How can a small protein grip a surface that mixes arginines and lysines with nonpolar side chains? That is the problem posed by this largely helical site on bacterial large ribosomal subunit protein uL29. The binder has 72 residues, forming an acidic leading loop and two helices. All structures and binding outcomes here are computed, and none comes from experiment.

Target: MKASEIRDMSADEVRAQIQDRQEDLTNLRLQLATHQLEDGLAVRKARRDVARLKTALRAHELGVHQLGGSDSAGSEGRE

Starting binder: SEEEEADEDVEEEDVRYLELILRNIKRKLRRVRAAGGEGSRDEIRALKEFLREVKDRIREFKRILEARRAAQ

Predicted complex (target, then binder):
């Protein structure tokens, strides 16, 4: 997950992404412990993504960085 | 090779974003200290904690990027 992608998200979208990534992390840890997952790389990437998202959200909550608003006029024609 | 794949997840864009946040934290700290007030002590503490975390992450990411460059 790239920093530019996070900058374009709204605060509500970032909160949802954190929840989704934390659920992924829980499932990946279980898959690793039960040998359904071949290595721990996916767990480390997911943990780093959670950290990126949490940093962006905290910056928004402290008023030091404005996250993107909802923007329906952009090039997001994938709905 | 796992360490090398994890290092590819870090990019220069990550550092630029963190440095932007760092500058904004410093600016906010200056503003809050100048304004004063009862609630400002807790806000200053939260901003300082966040500042420290952002600085540590910038250092870590720069080390990763520098190590990747040296491995080429």

Mutations are always in the binder. Each design is made from, and compared with, the running best, which begins as the starting binder and changes only where stated.

## Design 1

Problem: Loop Asp9 and helix 1 Asp14 form salt bridges with target Arg52, while Tyr17 lies against target Ala3, Arg7, Ala56 and His65. Is the predicted effect of Asp9→Trp, Asp14→Glu and Tyr17→Ser on affinity positive, negative or null?

Solution: Negative. Glu14 keeps its bridge, but Trp9 cannot form one, and Ser17 only grazes target Ala3. Both losses probably contribute.

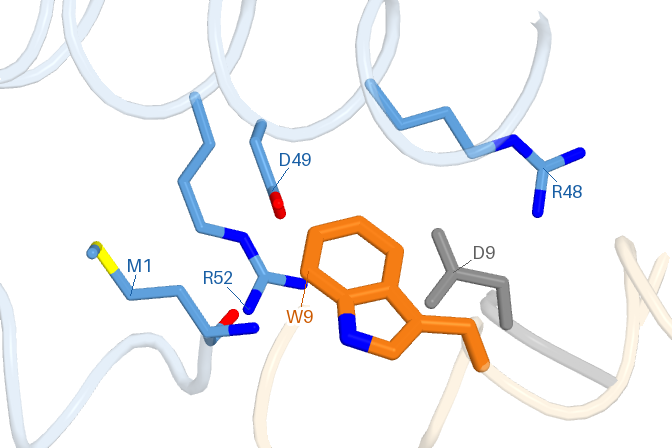
Asp9→Trp near target Arg48, Asp49 and Arg52, with the old side chain gray, the new orange and target residues blue. Each close-up shows one of several predicted models, with close polar atoms joined by dashes; the discussion ignores those that don't recur across predictions.

## Design 2

Problem: Loop Glu11 grazes target Lys2, and helix 2 Phe50 rests on target Thr55, Arg58, Ala59 and Leu62. Is Glu11→Asp with Phe50→Trp favourable or unfavourable for predicted binding?

Solution: Unfavourable. Asp11 pairs with Lys2, but Trp50 trades Thr55 for target Val64, and binder Ile21 and Ile25 lose their packing. The larger ring may crowd them.

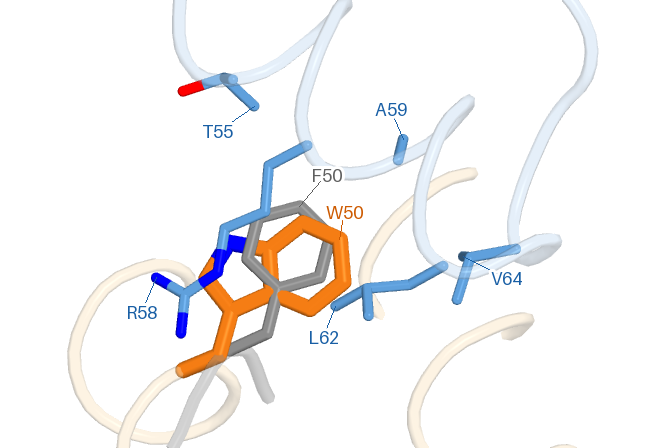
Phe50→Trp among target Thr55, Arg58, Ala59, Leu62 and Val64.

## Design 3

Problem: Loop Glu5 leans on target Leu41, and helix 1 Leu20 brushes target His65. Is modelled binding preserved, improved or reduced following Glu5→Tyr and Leu20→Ser?

Solution: Preserved. Tyr5 still meets Leu41 and Ser20 has no lasting contact, suggesting that neither original side chain is essential.

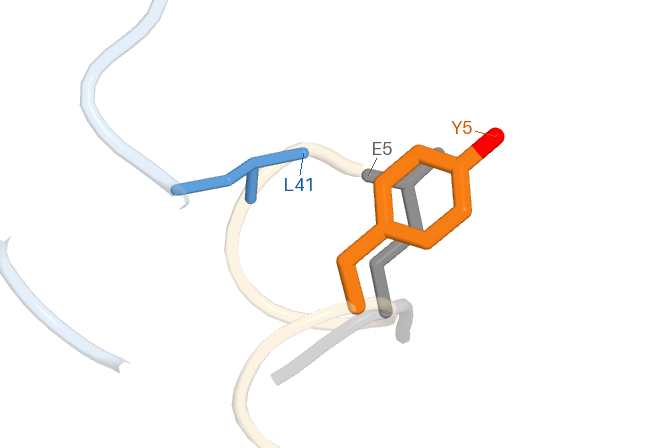
Glu5→Tyr beside target Leu41.

## Design 4

Problem: Loop Val10 sits against target Arg48, and Tyr17 hydrogen-bonds to target His65 within its patch. Would the Val10→Asp, Tyr17→Met variant be a stronger or weaker predicted binder?

Solution: Weaker, it seems. Met17 retains only target Ala3, Asp10 scarcely reaches target Arg52, and binder Asp9 loses its bonds to that arginine. The missing ring, the altered loop or both could be responsible.

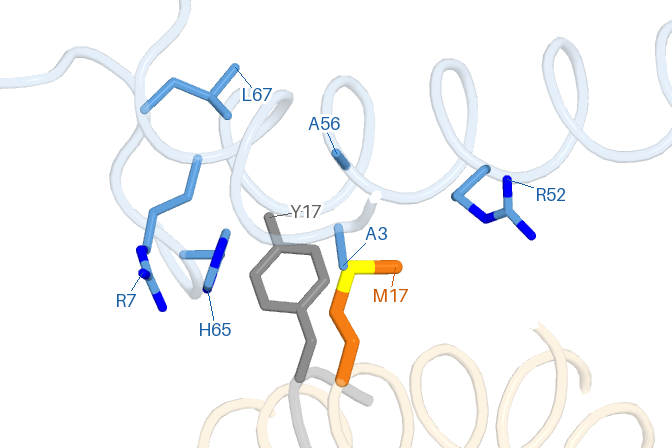
Tyr17→Met among target Ala3, Arg7, Ala56 and His65.

## Design 5

Problem: Glu11 only just reaches target Lys2. Does Glu11→Lys leave predicted binding unchanged?

Solution: Yes, essentially. Lys11 finds no stable partner, and binder Glu13 loses its hydrogen bonds to target Ser4, so those contacts appear dispensable.

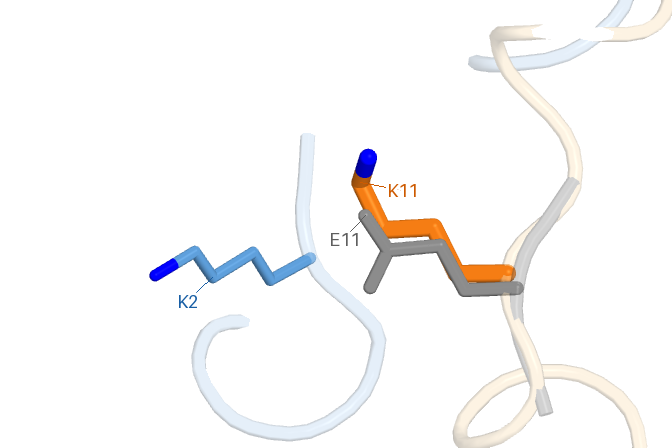
Glu11→Lys near target Lys2.

## Design 6

Problem: Asp14 pairs with target Arg52, and Phe50 covers the patch around target Ala59. Is the computed effect of Asp14→Glu and Phe50→Thr on affinity positive, negative or null?

Solution: Strongly negative. No reliable bound structure emerges. Threonine is probably too small to replace the ring, though the longer acid may also hurt.

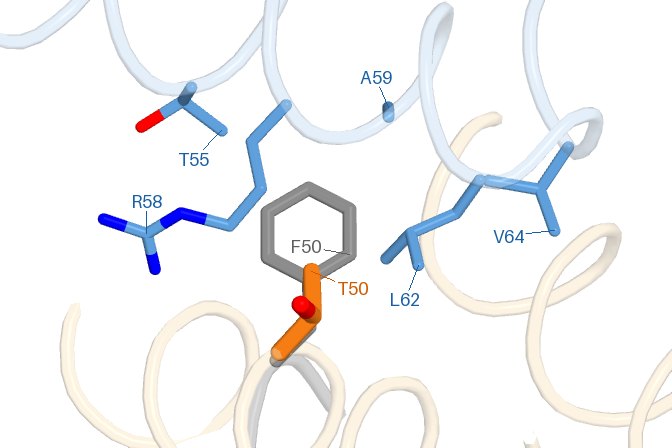
Phe50→Thr with target Thr55, Arg58, Ala59 and Leu62.

## Design 7

Problem: Asp9 bridges to target Arg52 near target Asp49, and helix 1 Lys28 lies against target Val64. Is Asp9→Glu with Lys28→Tyr favourable or unfavourable for modelled binding?

Solution: Unfavourable. Tyr28 still contacts Val64, while Glu9 keeps a backbone hydrogen bond to Arg52 but loses the salt bridge. The acid's length may matter, although it is not tested alone.

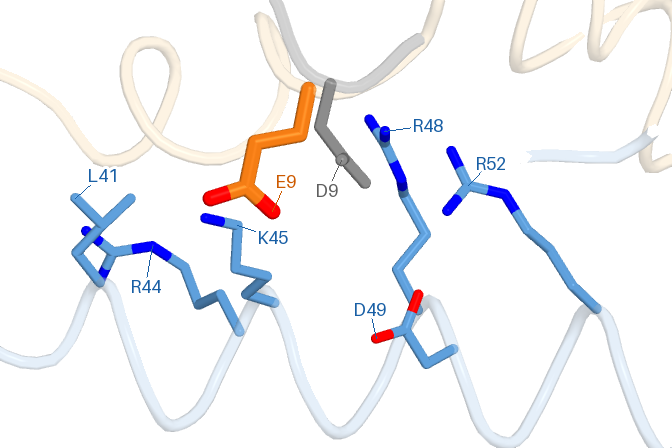
Asp9→Glu near target Lys45, Arg48, Asp49 and Arg52.

## Design 8

Problem: Loop Ala6 makes a backbone hydrogen bond to target Arg48, Asp9 holds target Arg52, and Phe50 covers target Ala59. Is predicted binding preserved, improved or reduced following Ala6→Glu, Asp9→Tyr and Phe50→Asp?

Solution: Greatly reduced. The binder cannot be placed with confidence. Removing an acid from Arg52 while setting a charge against nonpolar surface is plausibly costly.

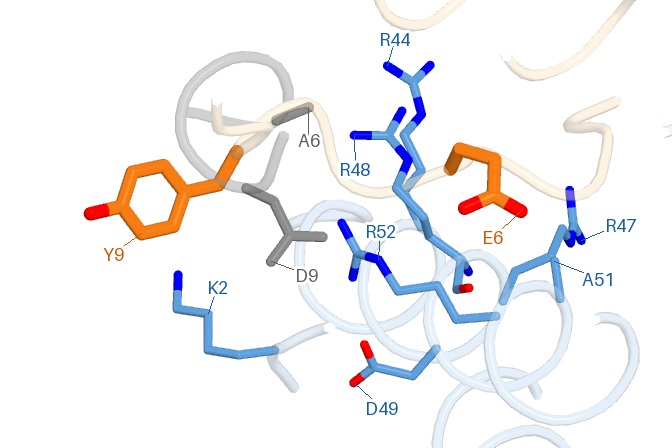
Asp9→Tyr and Ala6→Glu laid onto the earlier pose, near target Arg48 and Arg52.

## Design 9

Problem: Helix 1 Glu13 contacts target Ala3 and hydrogen-bonds to target Ser4. Would Glu13→His be expected to make a stronger or weaker binder?

Solution: Weaker, it seems. His13 merely brushes Ala3. Since Design 5 tolerates losing the hydrogen bonds, lost packing or negative charge is the likelier cause.

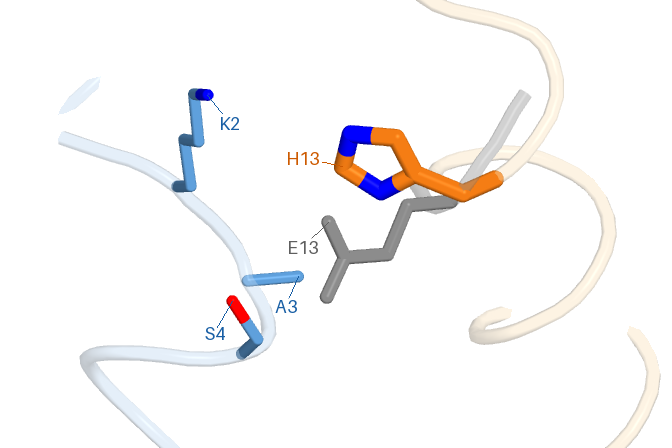
Glu13→His beside target Lys2, Ala3 and Ser4.

## Design 10

Problem: Arg68, late in helix 2, has no persistent target contact. Does Arg68→Gln leave computed binding unchanged?

Solution: No, it goes up, and this becomes the running best. Gln68 also lacks a partner, and binder Val10 loses its packing against target Arg48, so contacts do not explain the gain. Less positive charge may suit this basic site.

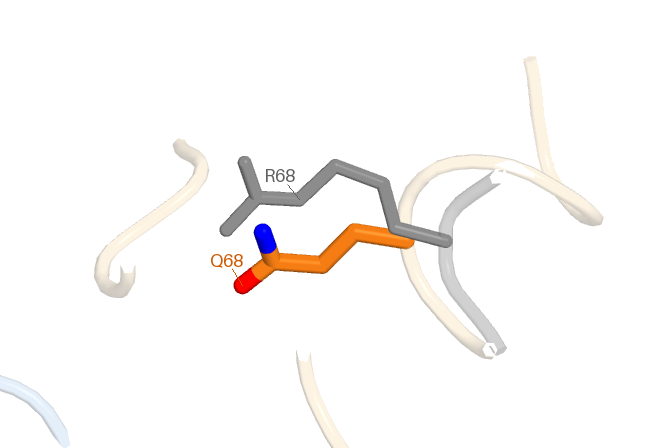
Arg68→Gln, with the old binder laid onto the new pose and no target residue close enough to draw.

## Design 11

Problem: Glu13 now touches target Ala3 and bridges to target Arg7. Tyr17 hydrogen-bonds to target His65, and helix 2 Ile64 skims target Arg48. Is the predicted effect of Glu13→Asp, Tyr17→Phe and Ile64→Val on affinity positive, negative or null?

Solution: Positive, and all three join the running best. Asp13 keeps the bridge, Phe17 keeps the ring's packing without the hydrogen bond, and binder Val64 still skims Arg48. The hydroxyl seems unnecessary, but no single mutation can be credited.

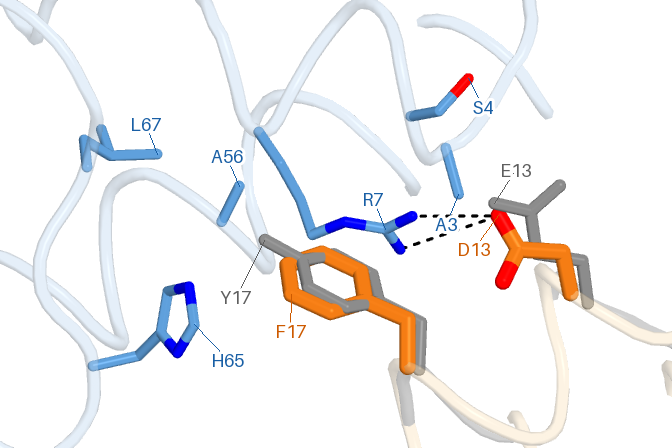
Tyr17→Phe and Glu13→Asp near target Ala3, Arg7, Ala56 and His65.

## Design 12

Problem: Glu11 grazes target Lys2, while Asp13 and Asp14 pair with target Arg7 and Arg52, respectively. Are Glu11→Tyr, Asp13→Glu and Asp14→His together favourable or unfavourable for predicted binding?

Solution: Very unfavourable. Tyr11 hydrogen-bonds to target Arg48, Glu13 turns to the backbone of target Ala3 and Ser4, and His14 rests on Arg52. These contacts apparently cannot replace the lost salt bridges.

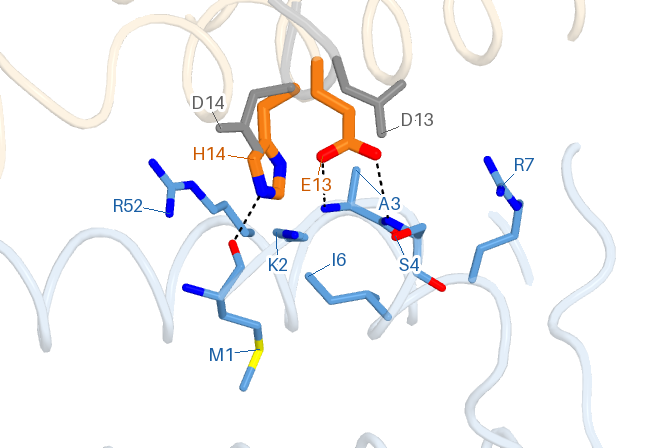
Asp13→Glu and Asp14→His near target Ala3, Ser4, Arg7 and Arg52.

## Design 13

Problem: Helix 1 Ile25 presses against target Val64. Is modelled binding preserved, improved or reduced following Ile25→Thr?

Solution: Preserved. Thr25 hardly reaches the valine, so this contact probably contributes little.

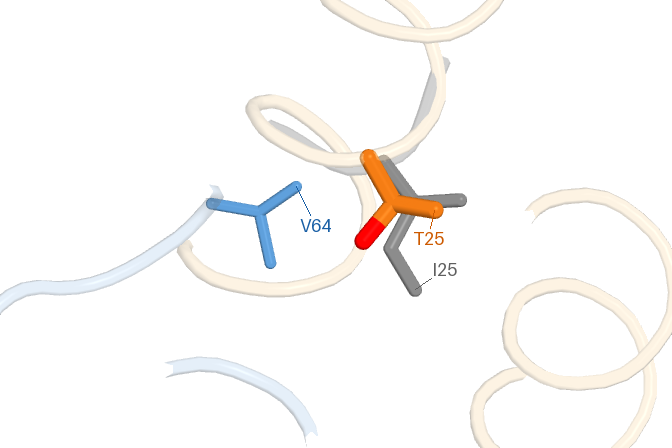
Ile25→Thr beside target Val64.

## Design 14

Problem: Loop Glu8 has no regular target partner, and helix 2 Arg57 brushes target Ala51. Would the Glu8→Leu, Arg57→Gln variant be a stronger or weaker predicted binder?

Solution: Stronger, it seems, and it becomes the running best. Leu8 remains unengaged, while Gln57 hydrogen-bonds to target Thr55. That bond and reduced repulsion from target arginines may help, though a role for Leu8 is not excluded.

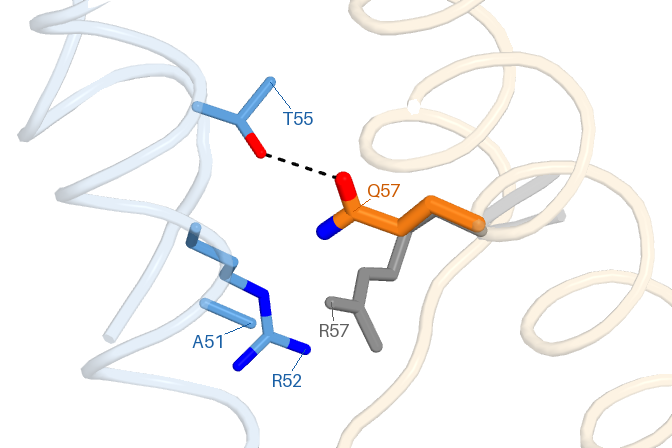
Arg57→Gln near target Ala51, Arg52 and Thr55.

## Design 15

Problem: Asp14 forms a salt bridge with target Arg52. Does Asp14→Arg leave predicted binding unchanged?

Solution: No, it falls sharply. Arg14 pairs with target Asp49 but sits against the positive Arg52, the binder shifts, and its loop contacts rearrange. Turning attraction into repulsion is the likely cause.

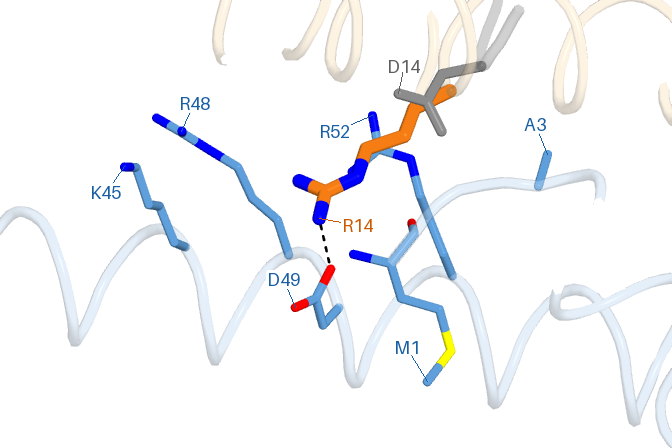
Asp14→Arg near target Asp49 and Arg52.

## Design 16

Problem: Asp14 holds target Arg52, and Phe17 nestles among target Ala3, Arg7, Ala56 and His65. Is the computed effect of Asp14→Arg and Phe17→Ile on affinity positive, negative or null?

Solution: Strongly negative. Arg14 again meets Arg52 in a shifted pose, and Ile17 retains only Ala3. The charge reversal alone causes a large drop, so isoleucine's share is unclear.

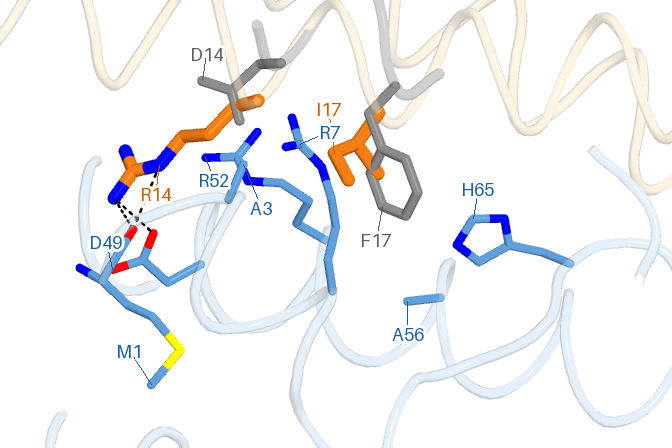
Phe17→Ile and Asp14→Arg near target Ala3, Arg7, Arg52 and His65.

## Design 17

Problem: Loop Asp7 lies on target Leu41, Leu20 brushes target His65, and helix 2 Glu53 bridges to target Arg58. Are Asp7→Gln, Leu20→Glu and Glu53→Asp together favourable or unfavourable for modelled binding?

Solution: Unfavourable. Gln7 and Glu20 make only glancing contacts, and neither Asp53 nor binder Glu49 now pairs with Arg58. Aspartate may be too short, though the other mutations could contribute.

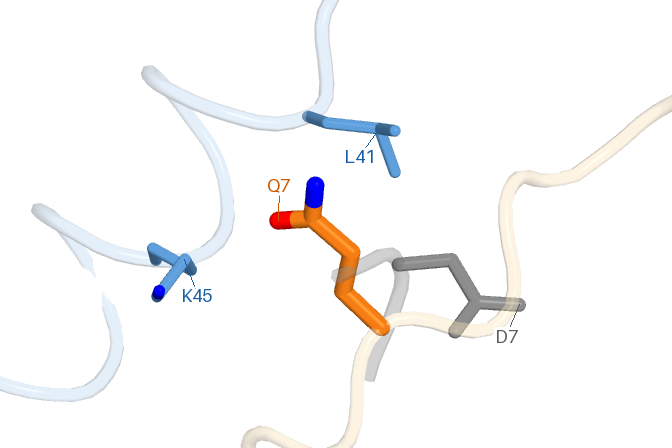
Asp7→Gln near target Leu41 and Lys45.

## What the target asks of a binder

Design 14 is best overall and is predicted to bind far better than the start. It carries Glu8→Leu, Glu13→Asp, Tyr17→Phe, Arg57→Gln, Ile64→Val and Arg68→Gln.

Final binder: SEEEEADLDVEEDDVRFLELILRNIKRKLRRVRAAGGEGSRDEIRALKEFLREVKDQIREFKRVLEAQRAAQ

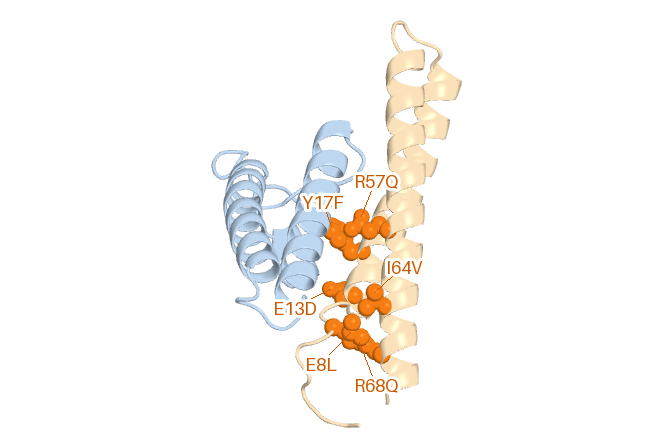
The final complex, with the target pale blue, the binder pale orange and side chains that differ from the start as orange spheres.

The predictions favour binder acids facing target arginines: Asp9 at Arg48 and Arg52, Asp14 at Arg52, Asp13 at Arg7, and Glu49 and Glu53 at Arg58. Single mutations support this at positions 13 and 14, while combined ones hint that length matters at 9 and 53.

They also favour an aromatic ring at binder position 17, against target Ala3, Arg7, Ala56 and His65, and phenylalanine at 50, over target Ala59 and Leu62, though neither position is tested alone. Glutamine is preferred to arginine at binder position 68, and possibly at 57. Positions 5, 11, 20 and 25 tolerate some change.

The predictions argue against removing the acids that hold the arginines, replacing either ring with a nonaromatic side chain, enlarging Phe50 and, most clearly, putting arginine at binder position 14.